# Shaping a minibinder against an SGNH esterase domain

A phenylalanine in one of the target's loops offers its backbone to the binder for hydrogen bonding, and arginines lie close by. This site belongs to an SGNH hydrolase-type esterase domain-containing protein from Rhodospirillales, and the starting design is a helical minibinder of 66 residues. All structures and outcomes here come from computer predictions, not measurements.

Target sequence: MKRVCFVGASTVEGQGDENSLGWPGRLAALERQTGRAFIPYNLGVRGQTLREIRARAKAECAARIQDPKSDLIVLGTGMNDLARIGTGAFRTPQRRTLADFTQLVEELAALAPLIVVGPFPVFEPKMPFHSAVSGMNFDFKNQDIEEAAENYAKICAARQMPYLNLFQPLSSDPDYMAGLQANDGLHSNGAGYQAIAGKLHVWHPWRTSAR

Starting binder: SPEAFLFNLLAGMDDEDLDDHLEQAYDAGLDNVPDYLRRVLADMDDEDAVARIVRRAERVVDRRRR

Structure prediction before any mutation:
């Protein structure tokens, strides 16, 4: 049975999902129903930037990958680098975000086949997001997220890495957007994570990934 | 705390990244970036790190005034 490592931050972890599955667990359930069962490893950690993810992702995936020819890594880019903080600046300078993303993609692709899922839109009327852990207010703008999604796409295309841009599809998905509104504007609910899983489930590179 | 988070973030940046962040803060319209940082970071234990951050902010302001 194929192993899949899901790497990322809170949106991979499934923060906001009342059933604690997130889209990785919901995707695993959808695939089991179609005879494509796999072993999911949810490696999402809330609040992490791409640099923080990079510090652990290689070791965590290496511990779980058993067959680097058929096992898979799925990277969710998340949005934490794109948070505007009290200075008004990005938590991570944009040049550093793109460098960290590039290095992370290259390091993970060296371990096993890699596919990438871009960042998700927020519900801006509920911004800023208040982090209970740090006490910070993180302000997210959909214009910044959309620009980052396009930059990640270019980096992936240059490396022939499959990239799923869900920014526009999720911006118009009623379950995803209602979930953001029901929660904190940044993290959707179970119905929203189910919508994300459904879009990945039918995505051709996922259907044909190392199986 | 938010002050401790901001301090740890900025103190952990190398000079290039720190300058980039501080340039963005200036561009975002933060009035008097050095004074803001002196106020917000006033209670941090690492006086040398705070001084470095404030000094880099002063350099950014000086470059931008030209």
């Amino acid at each position: 049975m194929k192993r899949v490592c899901f790497v990322g931050a809170s949106t991979v972890e499934g923060q906001g999902d009342e059933n604690s599955l997130g889209w990785p667990g919901r995707l695993a359930a959808l695939e089991r129903q179609t005879g494509r069962a796999f072993i999911p490893y949810n490696l999402g950690v809330r609040g992490q930037t791409l640099r923080e993810i990079r510090a652990r992702a290689k070791a965590e995936c290496a511990a779980r990958i058993q067959d680097p020819k058929s096992d898979l890594i799925v990277l969710g880019t998340g949005m934490n680098d794109l948070a505007r903080i009290g200075t008004g600046a990005f938590r991570t300078p944009q040049r550093r975000t793109l460098a960290d993303f590039t290095q992370l993609v290259e390091e993970l692709a060296a371990l096993a086949p890699l596919i990438v899922v871009g960042p998700f839109p927020v519900f801006e009327p509920k911004m800023p997001f208040h982090s209970a852990v740090s006490g910070m207010n993180f302000d997210f703008k959909n214009q910044d997220i959309e620009e980052a999604a396009e930059n990640y796409a270019k980096i992936c295309a240059a490396r022939q890495m499959p990239y799923l841009n869900l920014f526009q599809p999720l911006s118009s998905d009623p379950d995803y957007m209602a979930g953001l509104q029901a929660n904190d504007g940044l993290h959707s609910n179970g119905a929203g994570y189910q919508a994300i899983a459904g879009k990945l489930h039918v995505w051709h590179p996922w259907r044909t990934s190392a199986r | 705390s938010p002050e401790a988070f901001l301090f740890n973030l900025l103190a952990g940046m190398d000079d290039e990244d720190l300058d980039d962040h501080l340039e963005q803060a200036y561009d975002a319209g933060l009035d008097n970036v050095p004074d803001y940082l002196r106020r917000v970071l006033a209670d941090m234990d690492d006086e040398d790190a705070v001084a470095r951050i404030v000094r880099r902010a002063e350099r950014v302001v000086d470059r931008r005034r030209r």

Each variant adds one mutation to the current lead, the best design so far, and is compared with it.

## 1. What does A to K at position 28 do?

The binder's A28, in helix 2, rests against the target's G88.

Prediction: The mutation is expected to make little difference, and the starting design stays. K28 keeps the G88 contact, and its positive charge is apparently tolerated near the target's R84.

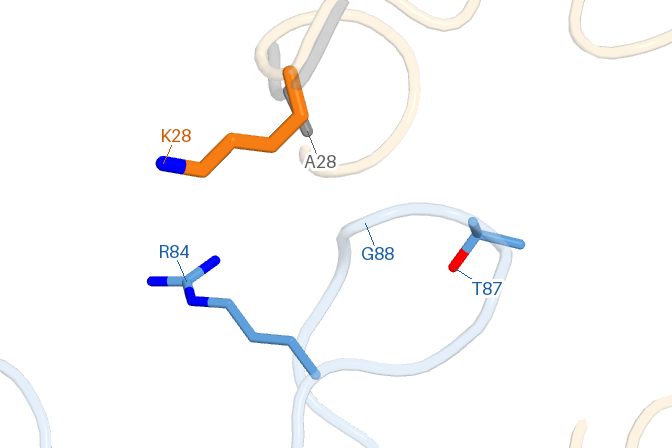
A to K at position 28 with target R84, T87 and G88, showing the old side chain in gray, the new in orange and target residues in blue. Only one of the repeated predictions is pictured each time, with dashes for its possible hydrogen bonds; the text follows the consensus of the predictions, so the two can differ.

## 2. How does Q to Y at position 24 fare?

Also in helix 2, the binder's Q24 touches target A89 and hydrogen-bonds to the backbone of F90.

Prediction: Tyrosine is expected to hurt, so Q24 stays. The new side chain contacts A89 and F90 and hydrogen-bonds to target R84, but the backbone bond disappears. That bond may be worth more than its replacement.

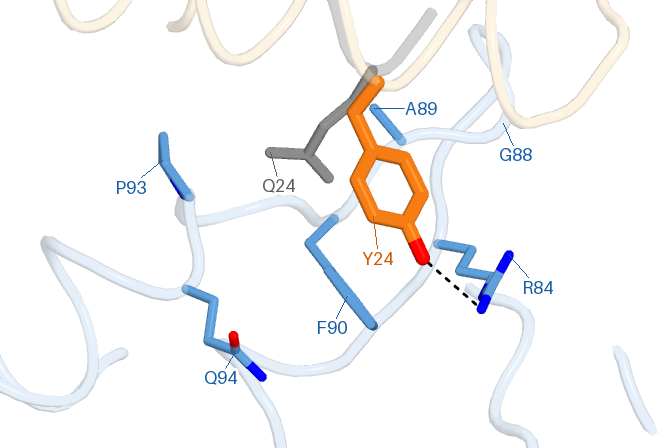
Q to Y at position 24, with target R84, A89 and F90.

## 3. What follows from D to S at position 14?

D14, in a binder loop, only grazes the target's R96.

Prediction: The effect is expected to be negligible, and the current lead stands. Serine also just brushes R96, suggesting that this position contributes little at this stage.

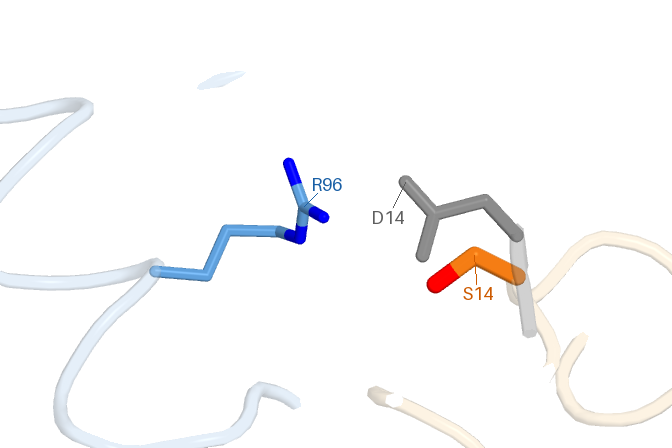
D to S at position 14, with target R96.

## 4. What about D to F at position 17?

From helix 2, the binder's D17 touches target P93 and forms a salt bridge with R96.

Prediction: This mutation is expected to hurt and is dropped. F17 lies against R96 but has no charge to pair with it, and the P93 contact goes too. The lost salt bridge is the likely cost.

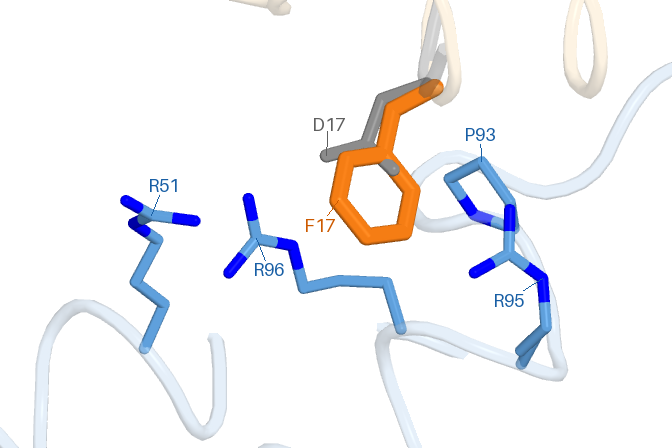
D to F at position 17, with target P93, R95 and R96.

## 5. What does L to I at position 30 bring?

L30, in a binder loop, leans on the target's T87.

Prediction: No real change is expected, and leucine stays. Isoleucine, similar in size and equally nonpolar, makes the same contact.

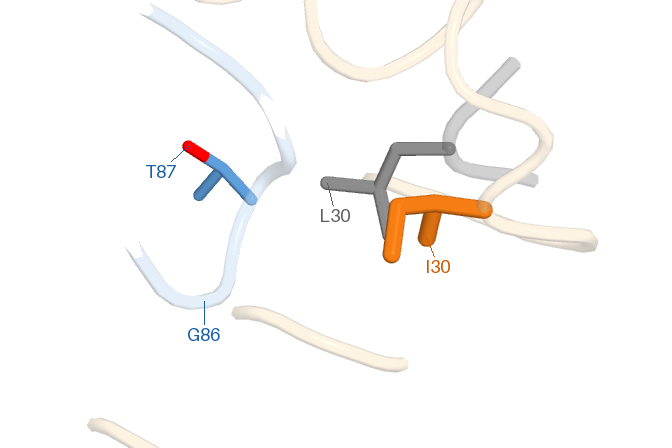
L to I at position 30, with target G86 and T87.

## 6. How does H to L at position 21 play out?

The binder's H21, in helix 2, contacts target I85 and A89 and hydrogen-bonds to T87 and the F90 backbone.

Prediction: Leucine is expected to hurt badly and is discarded. The model cannot place this binder reliably, so there are no new contacts to interpret. A branched, nonpolar side chain may fit poorly against this target loop.

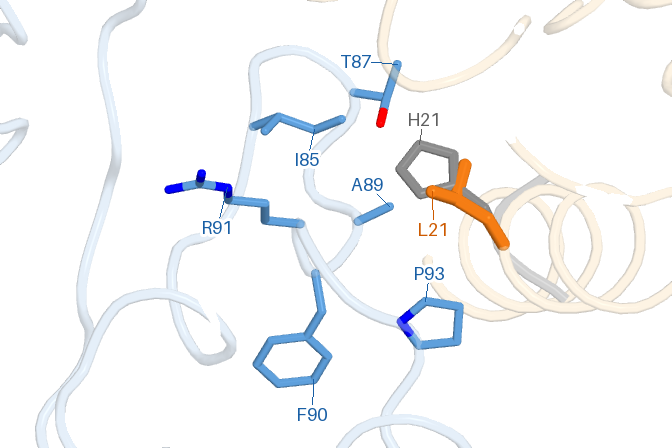
H to L at position 21, with target I85, T87, A89 and F90.

## 7. What comes of L to Y at position 9?

In helix 1, the binder's L9 sits against the target's R91.

Prediction: The mutation is expected to hurt greatly, so L9 remains. Tyrosine keeps the contact and even adds a hydrogen bond to R91, which leaves the loss unexplained by contacts alone. Its ring may be too bulky here.

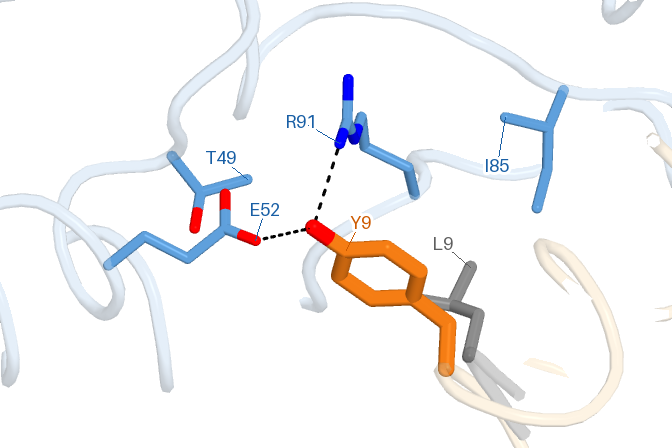
L to Y at position 9, with target I85 and R91.

## 8. What does H to S at position 21 do?

The binder still has H21, lying against target I85 and A89 and hydrogen-bonded to T87 and the F90 backbone.

Prediction: Serine is expected to help, and this variant becomes the current lead. S21 scarcely reaches A89, but the binder's L9 now meets target I85, and its M13 meets P93. A smaller side chain may let the surfaces settle together, outweighing the lost hydrogen bonds.

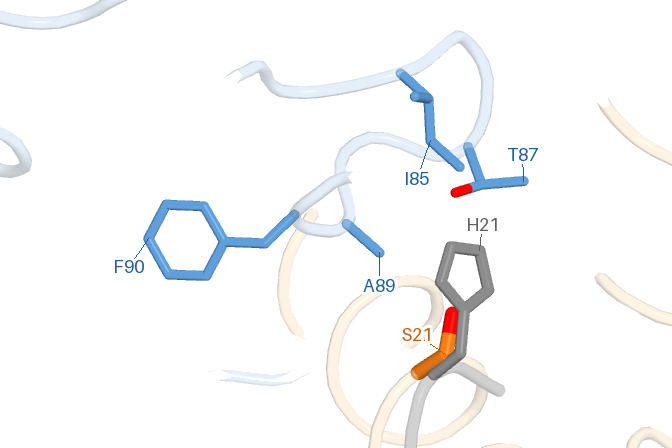
H to S at position 21, with target I85, T87, A89 and F90.

## 9. How does F to R at position 5 fare?

The binder's F5, in helix 1, nestles among target R91, S134, M136 and F138.

Prediction: Arginine is expected to hurt severely, and F5 is retained. No dependable bound arrangement emerges. The partly hydrophobic patch probably needs the ring, and a positive charge beside R91 may add repulsion.

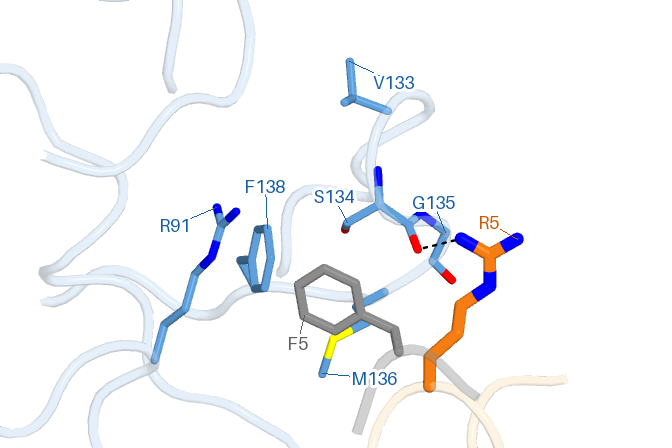
F to R at position 5, with target R91, S134, M136 and F138.

## 10. What follows from E to R at position 16?

E16, in the binder's helix 2, lies against target R95 and forms a salt bridge with it.

Prediction: The charge reversal is expected to help and joins S21 in the current lead. R16 still touches R95, now with like charges close together. The binder's D20 gains contact with target P93 as D17 loses it. These contacts do not readily explain the gain, though D20's own salt bridge to R95 may make E16 dispensable.

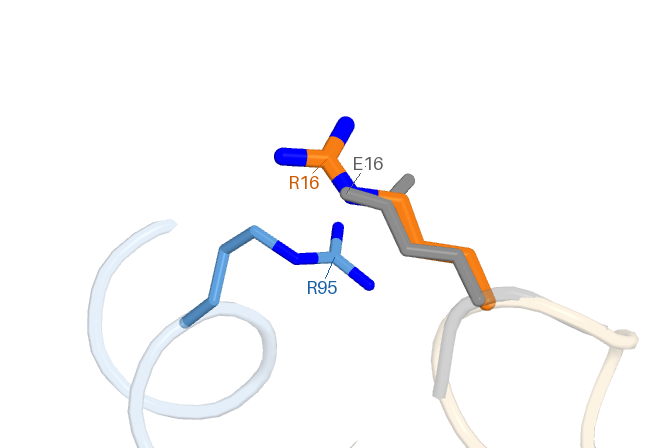
E to R at position 16, with target R95.

## 11. What about S to F at position 21?

In the current lead, S21 only skims the target's A89 and P93.

Prediction: Phenylalanine is expected to hurt considerably, so serine stays. F21 contacts target I85, T87 and A89, while the binder's L9 loses I85. Taken with histidine and leucine, this suggests that bulk at position 21 obstructs a better fit elsewhere.

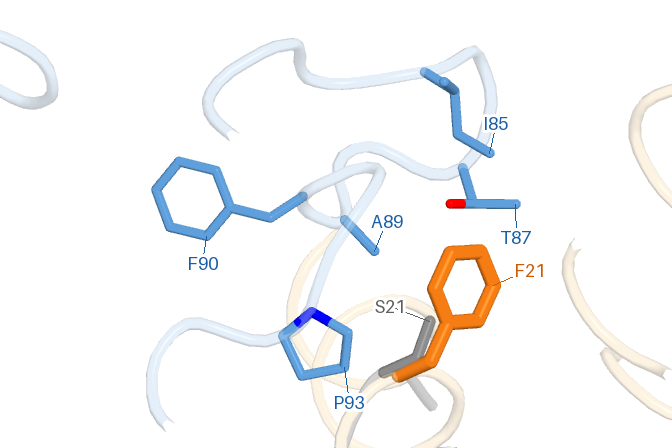
S to F at position 21, with target I85, T87 and A89.

## 12. What does A to S at position 25 bring?

The binder's A25, in helix 2, rests on target T87.

Prediction: The mutation is expected to be roughly neutral and is not kept. S25 adds hydrogen bonds to T87, including its backbone, but the binder's L9 parts from target I85. The gain and loss may cancel.

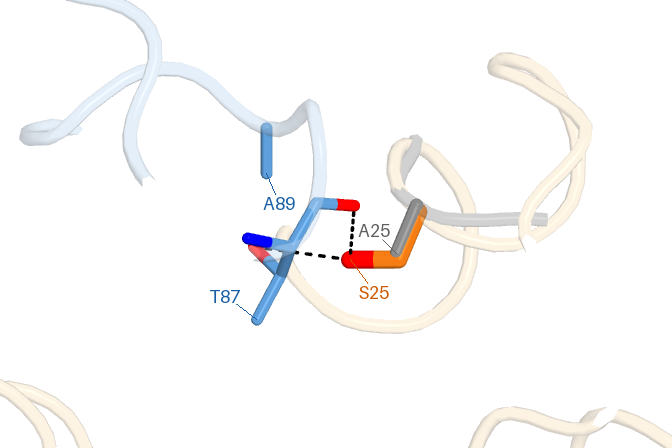
A to S at position 25, with target T87 and A89.

## 13. How does M to H at position 13 play out?

M13, in a binder loop, lies against the target's P93.

Prediction: Histidine is expected to hurt, leaving the current lead unchanged. H13 makes only glancing contact with target R91 and P93. Flexible, nonpolar methionine probably fits the proline ring better.

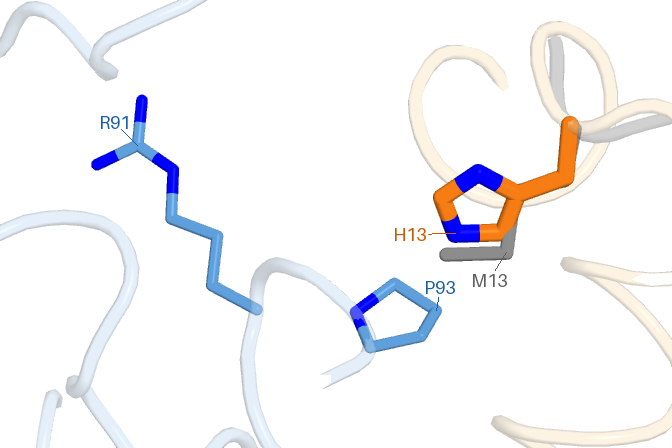
M to H at position 13, with target R91 and P93.

## 14. What comes of L to N at position 30?

The binder's loop residue L30 still touches target T87.

Prediction: Asparagine is expected to help and is carried forward with S21 and R16. N30 only brushes target G86 and T87, while Y36 in the binder's helix 3 gains contact with G86. Unlike isoleucine, this smaller, polar residue may let helix 3 approach the target.

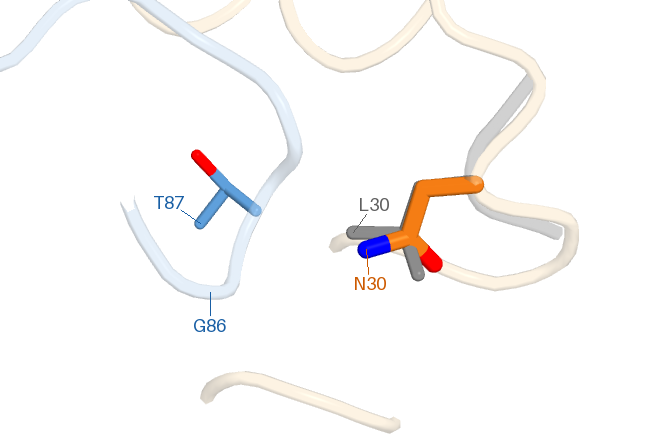
L to N at position 30, with target G86 and T87.

## 15. What does D to S at position 17 do?

The binder's D17 touches target R96 and maintains its salt bridge there.

Prediction: Serine is expected to hurt a great deal, so D17 stays. The binder's placement becomes uncertain. Both a large and a small uncharged replacement fare worse, which points to the negative charge as the important feature.

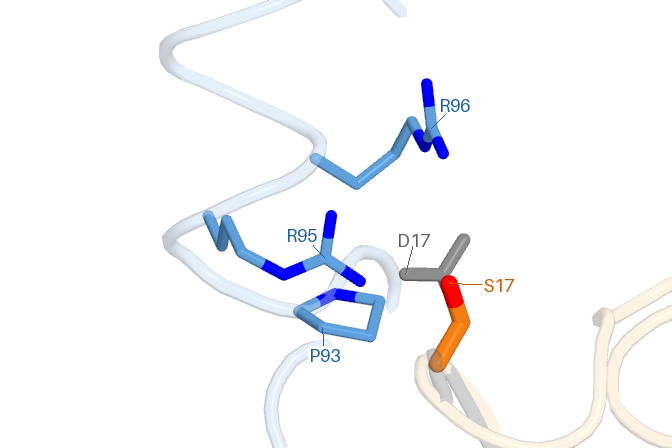
D to S at position 17, overlaid on the earlier design's pose, with target P93, R95 and R96.

## What does this target want from a binder?

The best design combines H to S at position 21, E to R at position 16 and L to N at position 30. Its modelled interface is confident, and it is predicted to be far better than the start.

Final binder: SPEAFLFNLLAGMDDRDLDDSLEQAYDAGNDNVPDYLRRVLADMDDEDAVARIVRRAERVVDRRRR

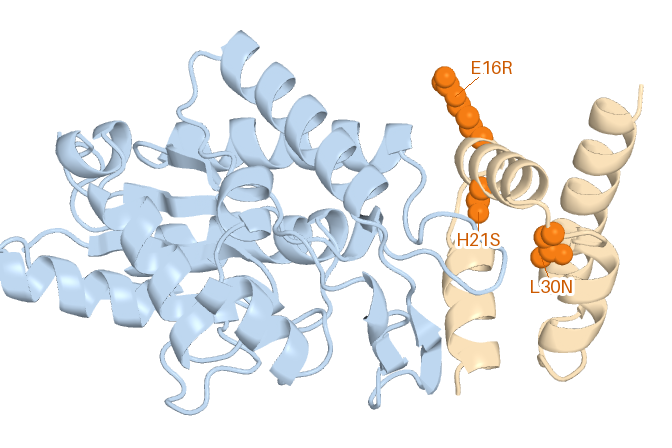
The final complex, with the target in pale blue, the binder in pale orange and the mutated side chains as orange spheres.

The predictions favor nonpolar contacts from the binder's first helix and adjoining loop: aromatic F5 against target R91, M136 and F138, L9 against I85 and R91, and M13 against P93. They also favor an acidic D17 facing target R96 and a Q24 that hydrogen-bonds to the F90 backbone. Binder D20 and D14 form salt bridges with R95 and R96 respectively, although D20 is untested and D14 is replaceable in the starting design.

Beside the target loop from I85 to F90, the predictions prefer small, polar residues at binder positions 21 and 30. At position 16, arginine outdoes glutamate despite the nearby target R95.

They argue against bulk at position 21, tyrosine at 9 or 24, arginine at 5, histidine at 13 and removing the charge at 17. An extra hydrogen bond alone is no assurance of better predicted binding.